# Editing a minibinder against a Paraburkholderia DUF3562 protein

How does a small helical protein grip a surface that is greasy in the middle and charged around the rim? Our target, a DUF3562 domain-containing protein from Paraburkholderia, offers a tyrosine and two leucines on a helix, flanked by acidic and basic side chains and a loop with exposed backbone. A binder has to cover the nonpolar patch while compensating any polar groups it strips of water.

Target sequence: MTTQNPVEVVHEIAASTNTAEETVSKMYAETLEAYKKDARILDYVPLLAAKRVRETLRAASQTVR

Starting binder: QSLVDRLRRLARRVYRKHAKSKLPLSKTERRAAKNIVNGAANIIKKNSGKSEKAIKRAIKKWLYFALMSAPTSVDEVIMKIMDQFLQ

A model of the two together, with the target as the first chain:
């Protein structure tokens, strides 16, 4: 798979959403665990978790603005 | 029944169930989900001479990239279909 490592994913999300890395790291880890719990195919879990975290943080940013 | 027919019957079942949920897909999101299912159907058609296992492997590889730009709501519908179909 062409996925980035978790540290780089968190760093990229934090930078692009102007959110503290610790906050993003916690959200990403929680989201990974939620997807792992229900997934039958695990290969997509890192991708899906990253997308959900990005959407959540962008939605919050739009609301604050 | 052909592999395309199995994919489409599964997709219809998932679409009907999801339409009754609290957060149904928007018109644009429904179109995006159907486009992804159509992409998988095209892979099946283009690879009709190969084994079912080989076709599913090709779909699995392609699906990773198809999901990269989709919204999370579309991902969840697609994975309900593909978690069953690609086993």
């Amino acid at each position: 798979m062409t996925t980035q490592n978790p540290v780089e994913v968190v760093h990229e999300i934090a930078a692009s959403t102007n959110t503290a890395e610790e906050t993003v790291s916690k959200m990403y880890a929680e989201t990974l665990e939620a997807y792992k719990k229900d997934a039958r195919i695990l290969d997509y879990v890192p991708l899906l978790a990253a997308k959900r975290v990005r959407e959540t943080l962008r939605a919050a940013s739009q609301t604050v603005r | 029944q052909s592999l395309v027919d199995r994919l489409r019957r599964l997709a219809r079942r998932v679409y009907r169930k999801h339409a009754k949920s609290k957060l149904p897909l928007s018109k644009t999101e429904r179109r995006a989900a159907k486009n992804i299912v159509n992409g998988a159907a095209n892979i099946i058609k283009k690879n009709s001479g190969k084994s079912e296992k080989a076709i599913k492997r090709a779909i699995k590889k392609w699906l990773y990239f198809a999901l990269m730009s989709a919204p999370t709501s579309v991902d969840e519908v697609i994975m309900k279909i593909m978690d069953q179909f690609l086993q």

All structures and effects here come from a structural model, so they are plausible predictions that no experiment has checked.

The binder residues we discuss are numbered 60 or higher, and the target residues 55 or lower. From the binder's third helix, Leu63, Tyr64 and Leu67 gather around target Tyr44, while Lys60 pairs with target Asp43. From the fourth, Asp75 pairs with target Lys51 and Asp83 hydrogen-bonds to the target's loop. This design begins as the current lead, and each step is built on and compared with the current lead.

## Step 1: M68E and Q84I

M68E with Q84I is expected to leave affinity about the same, so neither edit is kept. Glu68 rests against target Leu47 as methionine did, and position 84 still only grazes target Arg40. Binder Thr72 loses its hydrogen bonds to target Glu55, and Asp83 its bond to the Arg40 backbone, at no evident cost.

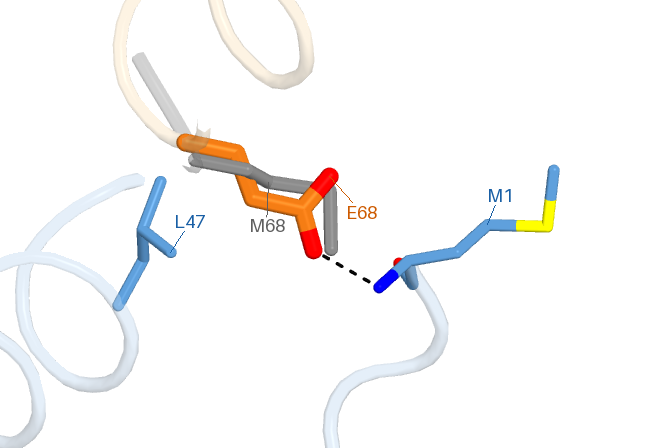
M68E, with the old side chain in gray, the new one in orange, and target Met1 and Leu47 in blue. Here and below, any dashes link polar atoms that lie close in one sampled model; the text goes by what most predictions agree on, which may be fewer bonds.

## Step 2: K60M and L67E

Combining K60M and L67E is expected to reduce affinity sharply. The model finds no reliable binding arrangement, so we can only reason from the old contacts. Methionine cannot form the salt bridge to target Asp43, and glutamate would put a charge where Leu67 lay against target Tyr44.

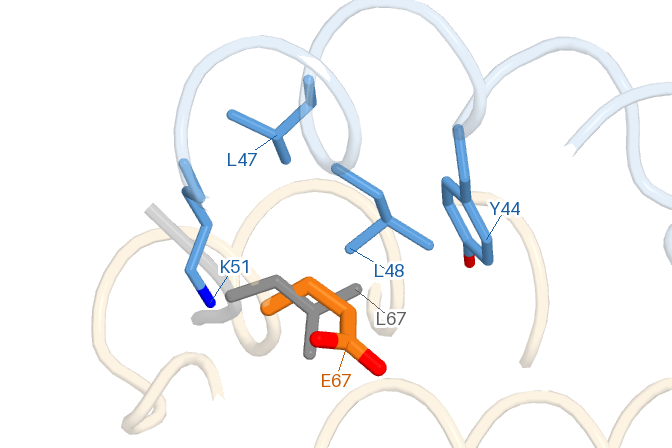
L67E beside target Tyr44, Leu47, Leu48 and Lys51.

## Step 3: K60V and A70Q

For K60V with A70Q, the prediction is reduced affinity, and the binder's placement is uncertain. Valine gives up the charge that pairs with target Asp43, a plausible cost. Ala70 bonded to target Lys51 through its backbone, which glutamine also has, so that edit's role is unclear.

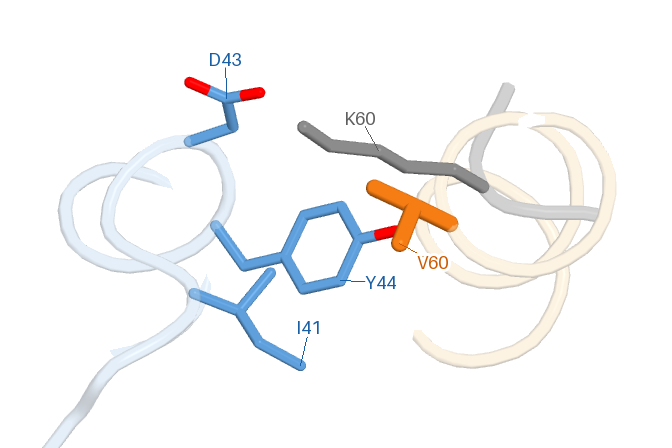
K60V near target Ile41, Asp43 and Tyr44.

## Step 4: Y64L and D83H

Y64L and D83H together are expected to reduce affinity greatly, and no convincing complex emerges. Leucine may cover less of target Met1, Tyr44 and Leu47 than the tyrosine ring did. Histidine may be a poor substitute for the carboxylate that bonded to the backbone of target Arg40 and Ile41.

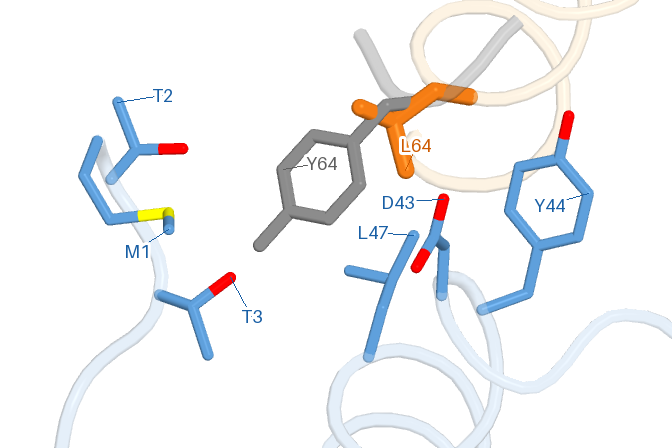
Y64L among target Met1, Tyr44 and Leu47.

## Step 5: L67Q and D83W

A large drop in predicted affinity follows L67Q and D83W, with no dependable structure to inspect. Glutamine makes a greasy contact with target Tyr44 polar, and bulky tryptophan probably cannot reproduce aspartate's hydrogen bonds to the target loop.

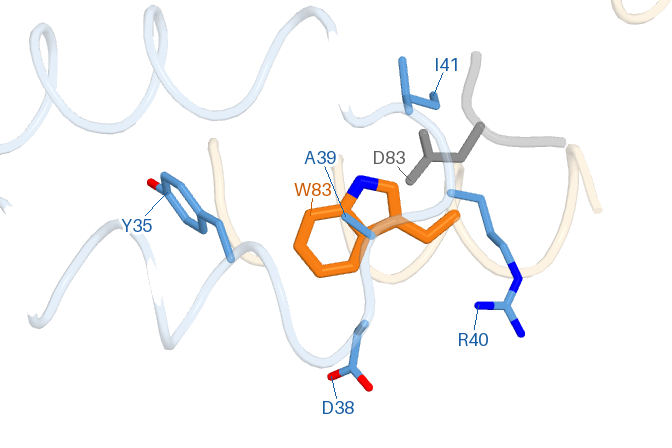
D83W alongside target Ala39, Arg40 and Ile41.

## Step 6: K60V and D75E

Pairing K60V with D75E is expected to reduce affinity severely, and the binder no longer docks reliably. Valine again removes the partner for target Asp43. Glu75 keeps its charge, but its extra length may fit badly beside target Leu48 and Lys51.

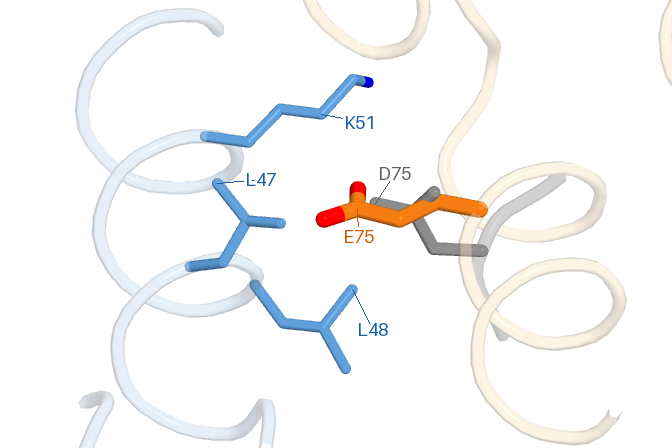
D75E next to target Leu47, Leu48 and Lys51.

## Step 7: K60R and M79H

K60R with M79H is expected to enhance affinity greatly, and both edits enter the current lead. Arg60 preserves the salt bridge to target Asp43 and the backbone hydrogen bond to Tyr44, and now leans on Ile41. Where Met79 met only target Tyr44, His79 also reaches Ala39 and Leu48.

Elsewhere, binder Leu67 gains contact with Leu48 and Asp83 with Ala39, while Thr72 trades its hydrogen bonds to Glu55 for packing. Fuller coverage of the nonpolar patch is a likely explanation, though neither edit can be credited alone.

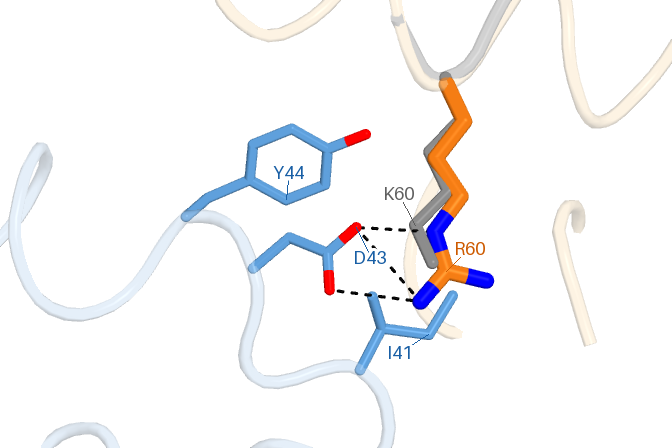
K60R with target Ile41, Asp43 and Tyr44.

## Step 8: T72N and M82V

With T72N and M82V, predicted affinity falls steeply. Asn72 keeps threonine's contact with target Glu55 and adds packing on Lys51 and a hydrogen bond to its backbone. Position 82 stays marginal. However, binder Leu67 loses target Leu48 and His79 loses Ala39, so a local gain may come at the expense of central packing.

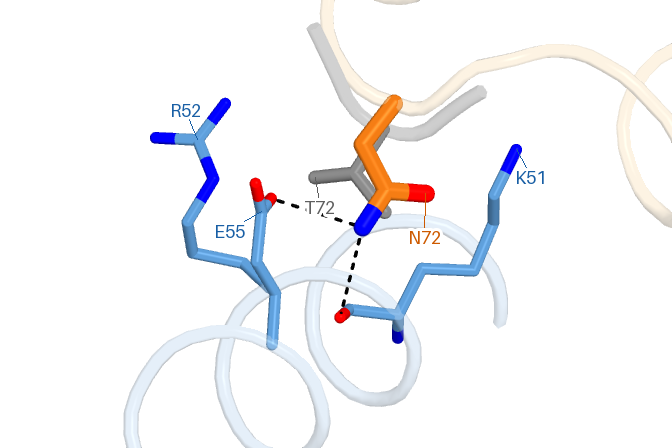
T72N facing target Lys51, Arg52 and Glu55.

## Step 9: Y64D and L86E

Introducing Y64D and L86E is expected to reduce affinity by a wide margin, and the binding geometry is unresolved. In the current lead, Tyr64 covers target Met1, Tyr44 and Leu47 and bonds to the Thr2 backbone, which a short acid is unlikely to match. Leu86 only brushed the target.

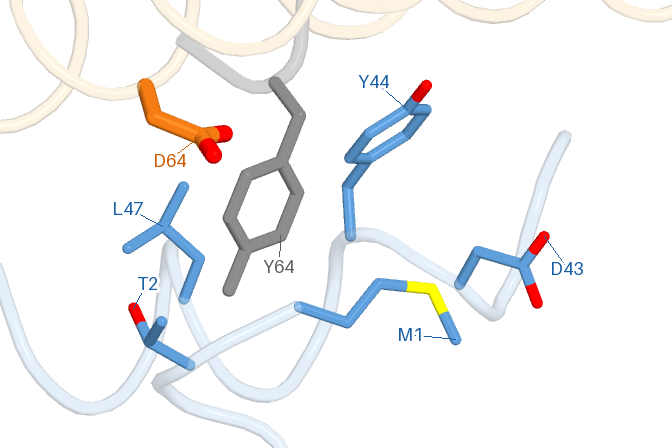
Y64D near target Met1, Thr2, Tyr44 and Leu47.

## Step 10: H79W and D83G

H79W plus D83G brings much weaker predicted binding and no trustworthy complex. Tryptophan may be too large for histidine's place among target Ala39, Tyr44 and Leu48, while glycine has no side chain with which to hold the target loop.

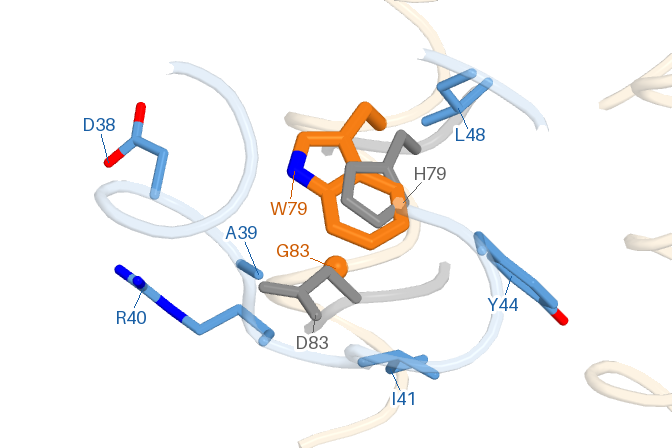
H79W and D83G with target Ala39, Arg40, Ile41, Tyr44 and Leu48.

## Step 11: L67D and D83E

Affinity is expected to fall sharply with L67D and D83E, and the model cannot settle on a placement. Burying aspartate against target Tyr44 and Leu48 would be costly. Glu83 retains its charge but may overshoot the loop backbone that aspartate reached.

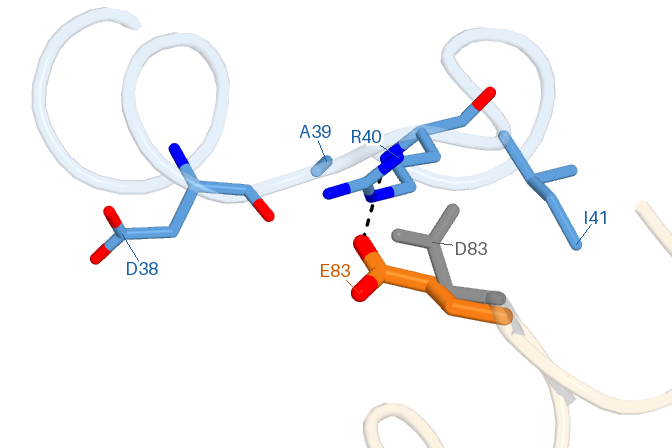
D83E beside target Ala39, Arg40 and Ile41.

## Step 12: Y64R and T72V

Y64R and T72V are expected to reduce affinity greatly, leaving the bound structure in doubt. Arginine brings charge to the largely nonpolar surface that Tyr64 covered. Valine resembles threonine in shape but offers no hydroxyl near target Glu55. Either edit could contribute.

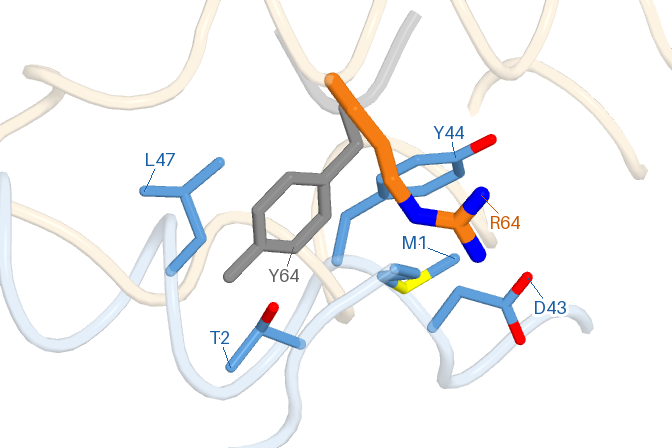
Y64R laid onto the earlier design's pose, with target Met1, Tyr44 and Leu47.

## Step 13: R60E and Q84S

The model predicts a heavy loss of affinity for R60E with Q84S and gives no clear binding mode. Gln84 had no lasting target contact, so suspicion falls on the charge reversal: Glu60 would repel target Asp43, which arginine attracted.

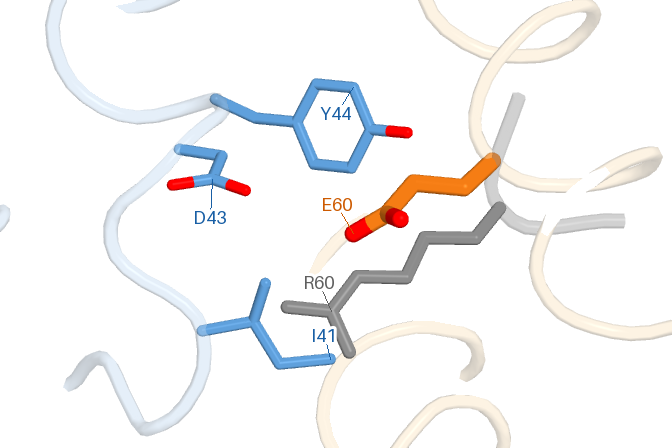
R60E near target Ile41, Asp43 and Tyr44.

## Step 14: M68Q and H79Y

M68Q together with H79Y is expected to reduce affinity. Gln68 still touches target Leu47, and Tyr79 keeps histidine's packing partners while adding a hydrogen bond to the target's Ile41 backbone. These contacts do not explain the decline.

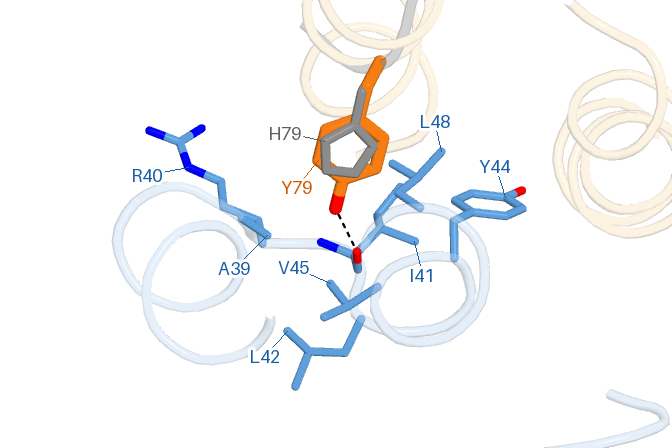
H79Y among target Ala39, Ile41, Tyr44 and Leu48.

## Step 15: P71K and D75I

Predicted affinity drops steeply with P71K and D75I, and no reliable complex forms. Pro71 hardly met target Lys51, but its rigidity may shape the binder's loop, and lysine would bring like charges together. Branched isoleucine may sit awkwardly where Asp75 met target Leu48 and Lys51.

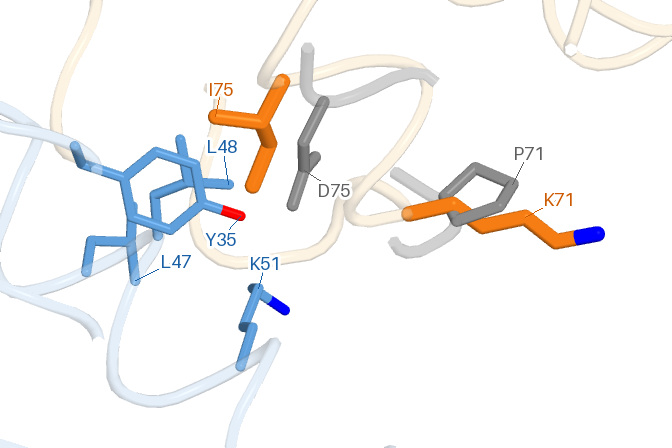
D75I and P71K with target Tyr35, Leu48 and Lys51.

## Step 16: L67W and H79M

L67W with H79M is expected to reduce affinity severely, and the binder's position becomes uncertain. Tryptophan may crowd target Tyr44 and Leu48 where leucine fitted. Position 79 returns to methionine, which reached less of the target in the starting design than histidine does now.

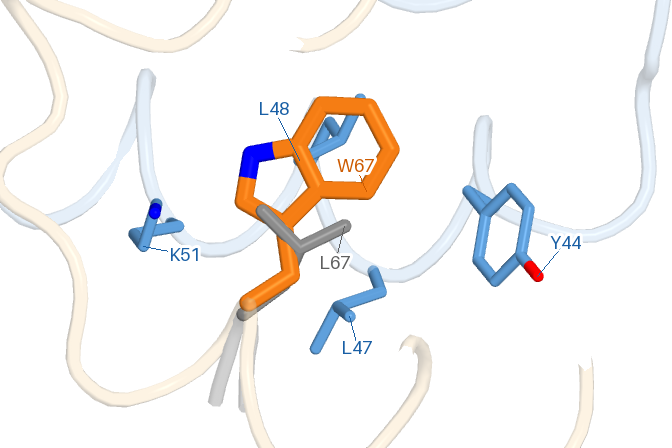
L67W against target Tyr44, Leu47, Leu48 and Lys51.

## Step 17: R60F and Y64K

Much lower affinity is predicted for R60F and Y64K. Phe60 lies against target Asp43 and Tyr44 and keeps the backbone hydrogen bond, but the salt bridge is gone. Lys64 merely skims Tyr44 and Leu47. A new bond from binder His79 to the target's Ile41 backbone apparently cannot compensate.

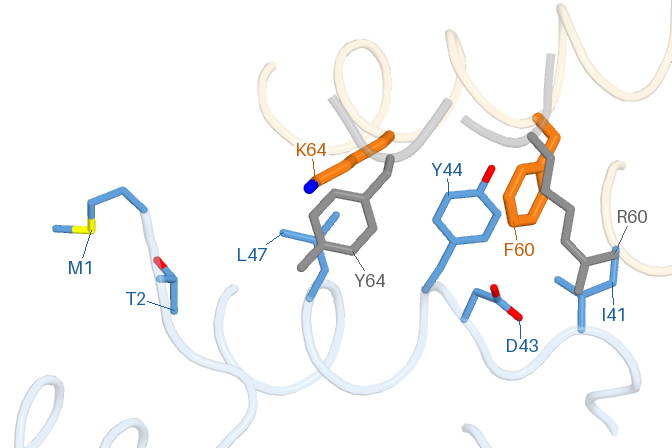
R60F and Y64K around target Asp43, Tyr44 and Leu47.

## Step 18: T72Q and Q87I

T72Q and Q87I are expected to reduce affinity. Gln72 extends threonine's contact with target Glu55 to Lys51 and Arg52, and Ile87 touches target Arg40 as glutamine did. The contacts offer no clear reason for the loss.

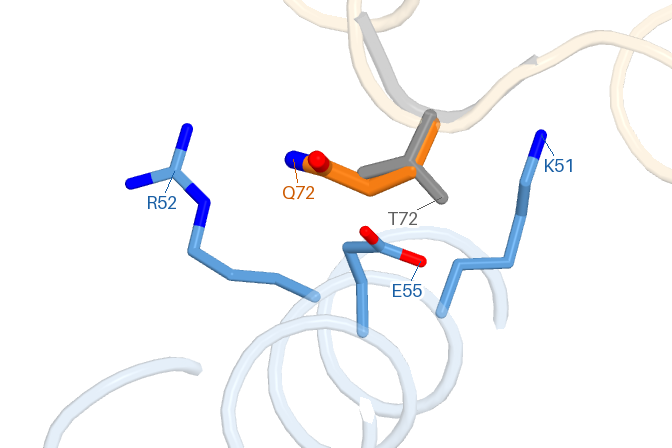
T72Q beside target Lys51, Arg52 and Glu55.

## Step 19: A70G and D75A

A70G with D75A is expected to enhance affinity, and both edits join the current lead. Gly70 retains the backbone hydrogen bond to target Lys51. Ala75 gives up the salt bridge to that lysine and scarcely reaches it or Leu48.

Around them, binder Met68 gains a backbone bond to Lys51, and Thr72 shifts its packing from Glu55 to Lys51 while bonding to Glu55 through its backbone. Leu67 loses target Leu48 and His79 loses Ala39, as in step 8, so those losses alone cannot explain that earlier result. Smaller residues may let the binder's backbone settle around Lys51, though the two edits' effects cannot be separated.

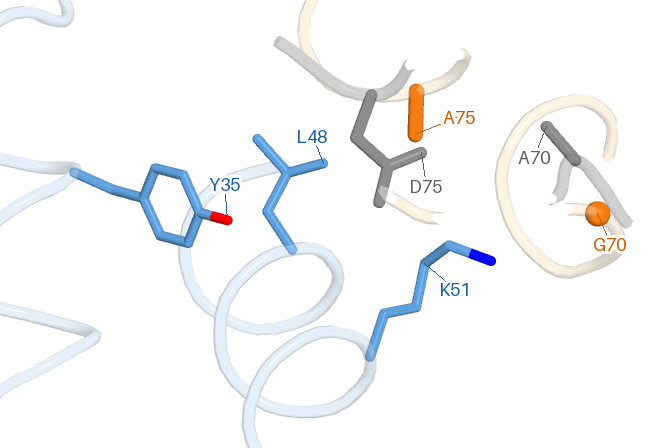
D75A and A70G with target Tyr35, Leu48 and Lys51.

## The design with K60R, A70G, D75A and M79H

The best design is the one from step 19, which also carries the edits of step 7. Its interface is modelled with confidence, and its predicted affinity is far above that of the starting binder.

Final sequence: QSLVDRLRRLARRVYRKHAKSKLPLSKTERRAAKNIVNGAANIIKKNSGKSEKAIKRAIRKWLYFALMSGPTSVAEVIHKIMDQFLQ

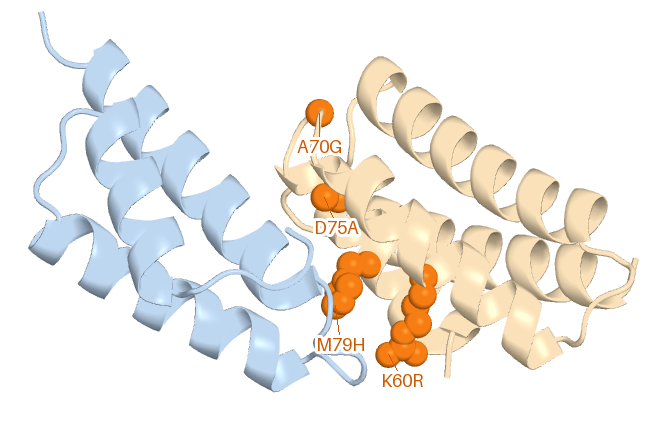
The final complex, with the target in pale blue, the binder in pale orange and side chains that differ from the start as orange spheres.

## What this target wants

The predictions favor uncharged packing around target Tyr44, Leu47 and Leu48, supplied by binder Leu63, Tyr64, Leu67, Met68 and His79. That suggests an aromatic ring at 64, a medium aliphatic side chain at 67 and a compact ring at 79. Position 68 appears more tolerant.

At the rim, they favor a positive residue at binder position 60 opposite target Asp43, with arginine in the best design, and aspartate at 83 for the backbone of target Arg40 and Ile41. Near target Lys51, they favor small residues at 70 and 75 together with backbone hydrogen bonds. Binder Thr72 bonds to target Glu55, and Glu76 engages target Tyr35 and Arg52.

Because the edits come in pairs, single-position rules remain inferences. Still, the predictions argue against removing the positive charge at 60, putting charge at 64 or 67, placing tryptophan at 67 or 79, and replacing Thr72 or Asp83.